ZntR is a helix-turn-helix transcriptional regulator from Pseudomonadota. The site addressed here was a largely helical surface, where a stripe of leucines and isoleucines ran between charged side chains. The binder was a 69-residue minibinder with two helices laid along that stripe.

Target sequence: MFSIGEMSRRTGVKVATIRYYEGMGLIAPEGRTEGNQRRYDLAGLKRLGFIRHARDLGLPLDTIRALAALEDHDPAAHDEIHAIAQDHLKDIRDRIKRLRRLETELKRIADACDAREGAPCRILHAFGDHDQCGGAH

Starting binder sequence: GIYDPSNPDPREGARVGQRILEDNARYIRENPGKFSLRTIKRMLQEFIEDAQELIRAYEAVEAQPPAAL

Co-folded model of the target and the binder:
Amino acid sequence: MFSIGEMSRRTGVKVATIRYYEGMGLIAPEGRTEGNQRRYDLAGLKRLGFIRHARDLGLPLDTIRALAALEDHDPAAHDEIHAIAQDHLKDIRDRIKRLRRLETELKRIADACDAREGAPCRILHAFGDHDQCGGAH
Amino acid sequence: GIYDPSNPDPREGARVGQRILEDNARYIRENPGKFSLRTIKRMLQEFIEDAQELIRAYEAVEAQPPAAL
């Protein structure tokens, strides 16, 4: 049986984060002492390690909750986790690409405004049209 | 900044921040007469820094290798 402090030390998950996971139903103590302290068994420790590992992979908590509802050693659950991880990596790459496009657009608009200091800046043209005075795509 | 590194769901935190940044940029585009040039320049620099912060947050998530579970 492990205290919440021992769970934290063994997994590297902060105590506050363990309590947050408990509130979300991701983990539950086996019981409580007479002093009302949370107690966890080996299954709880394994569950917390799984949650930490899945979080390190970038899986959202809702996905982890769904996966945690499955038995941990089922081969079909293992393949499903890999497929879900690949989908999340693709989503992350697509979002980085979109942010880099936005960053480039914002820099172009900012440079156009600086270049015309003392003249009106047509922000609508800069945001939606790359034909601003002397500007390029 | 726009990304809370204490969020226990770092990917979701970055997604929320990205939506906020995109909404803020759209708001300036749709309301060009509401702000002075000085204010717009300041906001654009802040948005650029926010985008860079979000990219770093996503890259940190991406750098965690998938593990065989």

All structures and binding effects described here came from computation, not from measurement. Each variant added one mutation to the best design so far, initially the starting binder, and only improvements were carried forward.

Under K41R, the predicted interface became neither stronger nor weaker. Lys41, on the binder's second helix, lay against target Cys113 and formed a salt bridge with Asp114. Arginine kept that bridge and hydrogen-bonded to the Cys113 backbone, suggesting that either positive side chain suited the position.

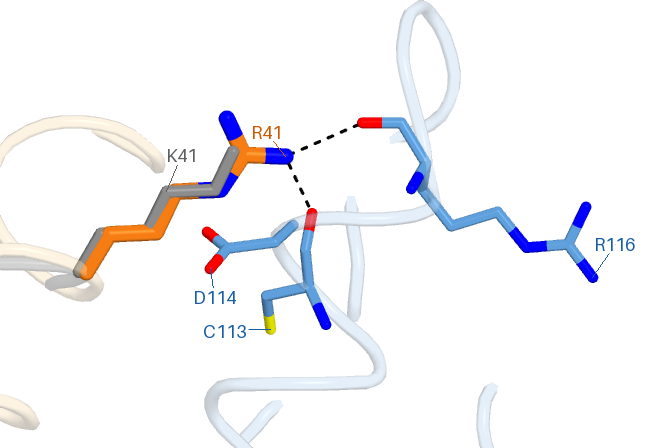
K41R near target Cys113, Asp114 and Arg116, with the old binder overlaid on the new pose, the old side chain gray, the new one orange and target residues blue. In every panel, a dashed line is a polar contact in that particular model; the discussion ignores those that don't recur across predictions.

Q18M rendered the modelled binder less sticky toward the target. Gln18, on the first helix, hydrogen-bonded to target Arg95 and rested against both Arg95 and Leu99. The variant could not be placed reliably, perhaps because methionine offers similar length without the amide's hydrogen bonding.

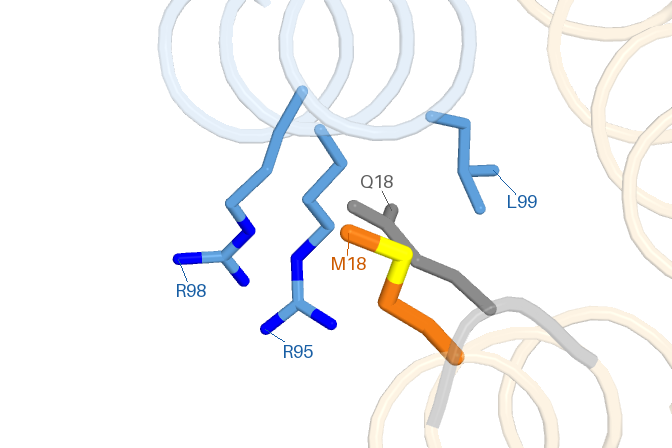
Q18M beside target Arg95, Arg98 and Leu99.

The binder bearing L21F was predicted to engage the target less tightly than the best design so far. Leu21, on the first helix, met target Leu102. The variant's binding geometry was uncertain, but a larger, rigid ring may have fitted poorly where two leucines had interlocked.

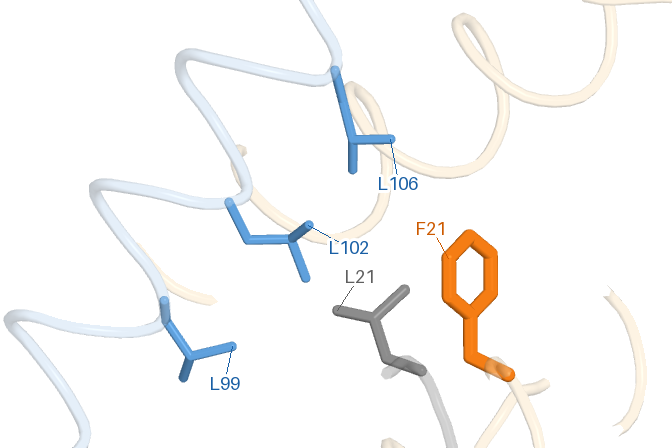
L21F overlaid on the earlier pose, with target Leu99, Leu102 and Leu106.

Relative to the best design so far, K41F made the computed interaction weaker. No dependable model of the complex emerged. Unlike lysine and arginine, phenylalanine cannot form a salt bridge with target Asp114, which plausibly explained the difference.

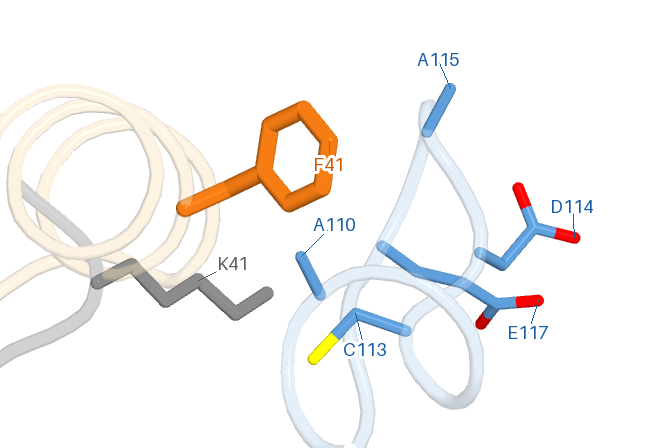
K41F near target Ala110, Cys113 and Asp114.

A51L was predicted to reduce affinity. Ala51, on the second helix, only grazed target Leu99 and Glu103, and the leucine variant had no well-defined placement. The light contact may have concealed a space too shallow for a bigger side chain.

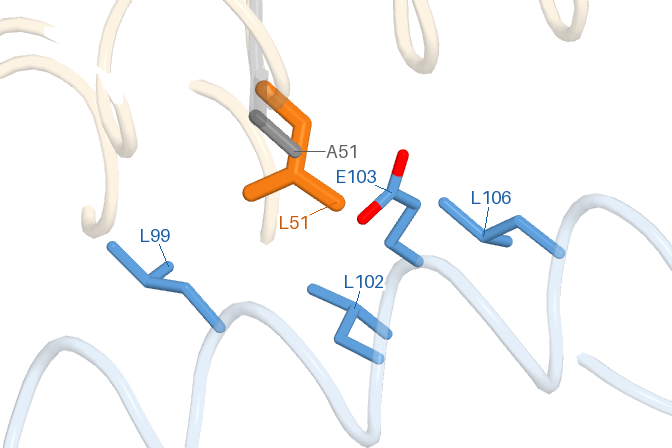
A51L facing target Leu99, Leu102, Glu103 and Leu106.

Under Y58D, the modelled interface became weaker. Tyr58, on the second helix, lay across target Ile92, Arg95, Ile96 and Leu99. The new contacts could not be established, but aspartate probably left this mostly nonpolar patch poorly covered and introduced a charge that was costly to bury.

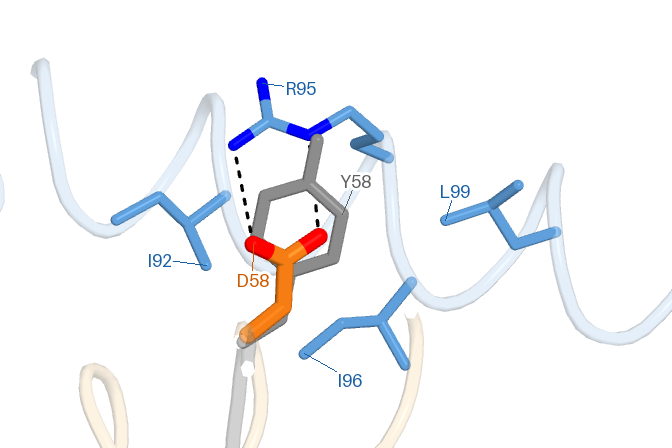
Y58D among target Ile92, Arg95, Ile96 and Leu99.

E22H loosened the binder's predicted hold on the target. Glu22, on the first helix, formed a salt bridge with target Arg98. Histidine gave no trustworthy bound arrangement and, lacking a negative charge, presumably could not replace that pairing.

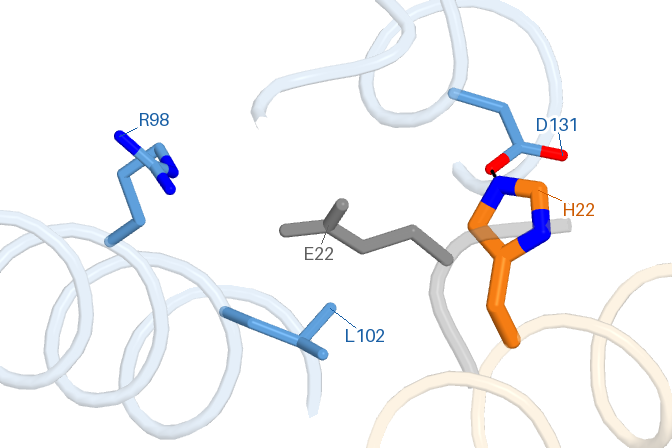
E22H with target Arg98, Leu102 and Asp131.

The binder bearing Q64K was expected to engage the target about as tightly as the best design so far. Gln64, late in the second helix, touched target Asp56. Lysine added a salt bridge to that residue, and binder Pro10 gained contact with target Arg55. However, the new charge also sat near target Arg52, so repulsion may have offset the gains.

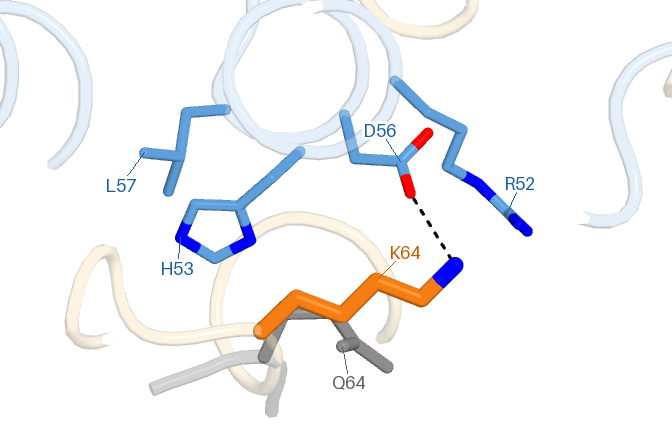
Q64K beside target Arg52, His53, Asp56 and Leu57.

Compared with the best design so far, Q52N weakened the predicted interaction. Gln52, on the second helix, hydrogen-bonded to target Glu103. The variant's position on the target was unresolved, but asparagine carries the same amide on a chain one carbon shorter and may have lacked the reach.

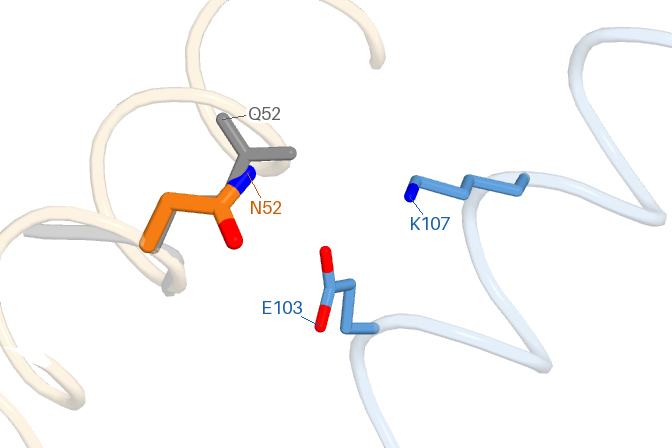
Q52N overlaid on the earlier pose, with target Glu103 and Lys107.

E22A was computed to be affinity-reducing. Alanine removed the carboxylate that paired with target Arg98, and the complex could not be modelled with confidence. Since both a ring and a small side chain fared worse here, loss of the negative charge was the likeliest shared cause.

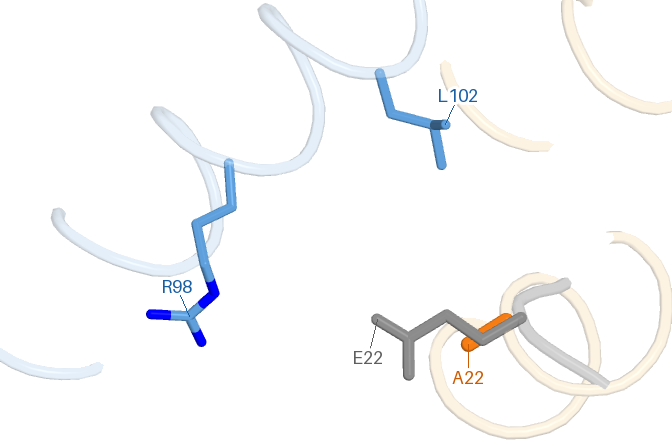
E22A near target Arg98 and Leu102.

Under I28L, the predicted interface became far stronger, and the mutation was carried forward. This first-helix residue made only glancing contact with target Ile123 both before and after, so the contacts did not explain the gain. Leucine generally suits helices better than the β-branched isoleucine does, and it may have helped the binder hold its shape.

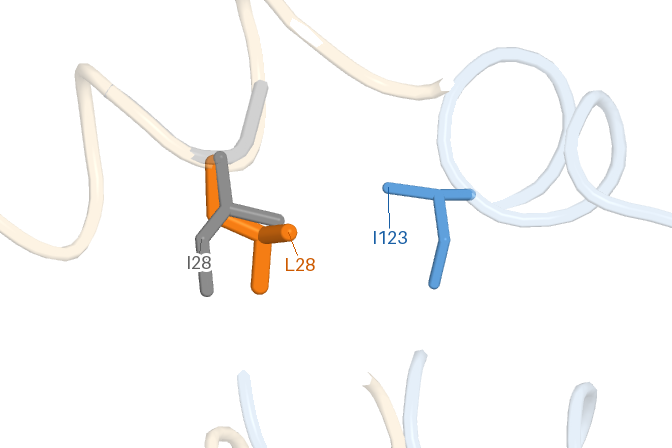
I28L beside target Ile123, with the old binder overlaid on the new pose.

R11W rendered the modelled binder stickier toward the target and was retained alongside I28L. Arg11, at the start of the first helix, had hydrogen-bonded to target His88, touched His88 and Ile92, and formed a salt bridge with Asp91. Tryptophan instead hydrogen-bonded to the backbone of target Asp56 and lay against Gly58, whose lack of a side chain may have let the flat ring approach closely.

Nearby contacts shifted too. Binder Pro8 settled against target Thr17 and Tyr20 and made a backbone hydrogen bond to Tyr21, while binder Arg15 moved away from the like-charged target Arg95. The benefit may have come from this whole rearrangement.

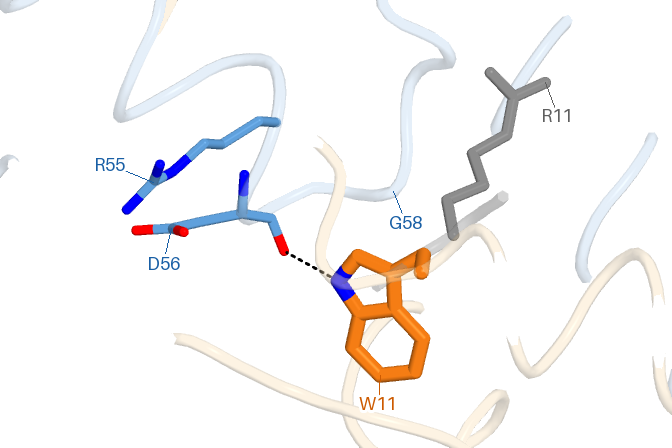
R11W near target Arg55, Asp56 and Gly58, with the old binder overlaid on the new pose.

The binder bearing D9G was predicted to bind less tightly than the best design so far. Asp9, in the opening loop, by now rested on target Leu61, whereas glycine merely brushed Arg55. Binder Pro8 lost its contacts with target Thr17, Tyr20 and Tyr21, and binder Arg15 returned toward target Arg95. Glycine's flexibility may have unsettled the loop.

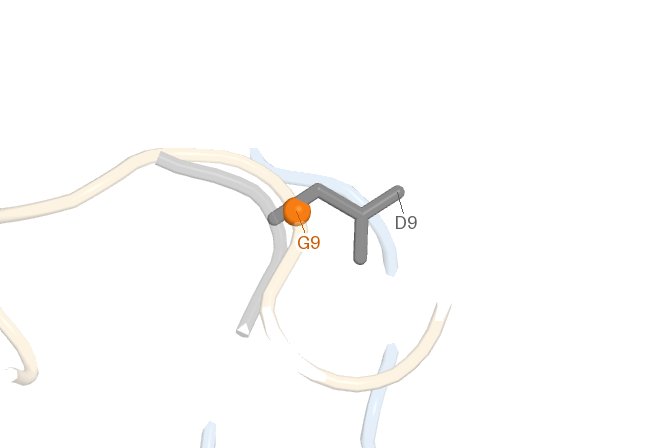
D9G with the old binder overlaid on the new pose and no target residue close enough to be drawn.

Relative to the best design so far, R15K made the computed interaction weaker. Arg15, on the first helix, hydrogen-bonded to the backbone of target Gly58 and leaned on Pro60. Lysine lay against target Arg95 instead. Binder Pro8 also lost target Thr17 and Tyr21, and binder Pro10 lost target Arg55. With the charge unchanged, the result pointed to a role for arginine's guanidinium group in anchoring this region.

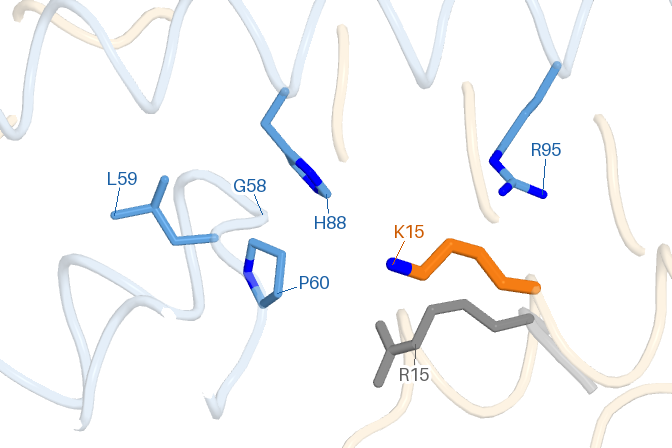
R15K with target Gly58, Leu59, Pro60, His88 and Arg95.

L37P was predicted to be roughly affinity-neutral. Leu37, at the start of the second helix, contacted target Cys113 and Cys121. Proline scarcely reached Cys121, but binder Pro32 gained contact with target Phe127. That gain may have compensated, and proline is often tolerated in a helix's first turn. Leucine was kept.

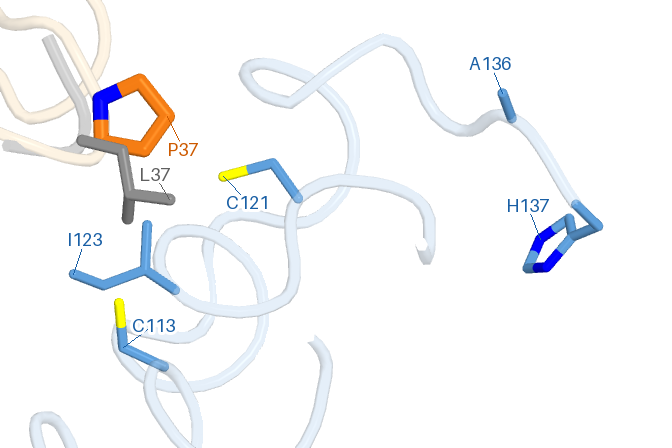
L37P near target Cys113, Cys121 and Ile123.

Under P65V, the modelled interface became stronger, and the mutation was adopted. Pro65, near the end of the second helix, had hardly met target Leu57, whereas valine nestled against both Leu57 and Leu89. Better nonpolar packing probably contributed, as may the backbone NH that valine restored.

Elsewhere, binder Pro5 gained a backbone hydrogen bond to target Arg55, and binder Pro8 and Arg15 gained packing against target Tyr21 and Arg95, respectively. In exchange, binder Tyr58, Gln64 and Leu69 lost their respective contacts with target Ile92, the Asp56 backbone and Phe50.

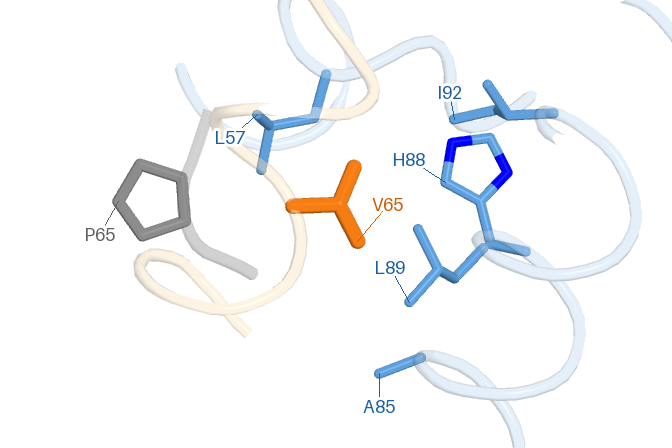
P65V among target Leu57, Ala85, His88, Leu89 and Ile92.

The best design overall combined I28L, R11W and P65V. It was predicted to bind far better than the starting binder, and its interface was modelled with confidence.

Final binder sequence: GIYDPSNPDPWEGARVGQRILEDNARYLRENPGKFSLRTIKRMLQEFIEDAQELIRAYEAVEAQVPAAL

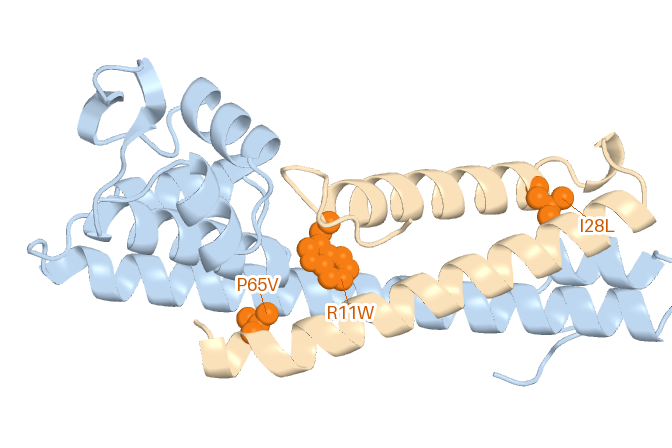
The whole final complex, with the target pale blue, the binder pale orange and the side chains that differ from the start shown as orange spheres.

Taken together, the predictions favored a nonpolar binder face along the target helix running from Leu89 to Cys113. In the final model, binder Leu21, Leu44, Phe47, Ile48, Leu54, Ile55, Tyr58, Val61 and Val65 supplied much of it, although only positions 21, 58 and 65 among these were varied. Leucine was strongly preferred to isoleucine at position 28, where it ultimately contacted target Phe127. Along the edges, the predictions favored full-length glutamines at 18 and 52, a negative charge at 22, and lysine or arginine at 41. Around the target's Gly58 loop, they favored binder Trp11 and Arg15, both hydrogen-bonded to target backbone, together with Asp9.

The predictions argued against extra bulk at binder positions 21 and 51, aspartate in place of the ring at 58, phenylalanine at 41 and glycine at 9. They also cautioned against shortening hydrogen-bonding side chains at 15 and 52, even when the charge or functional group was preserved.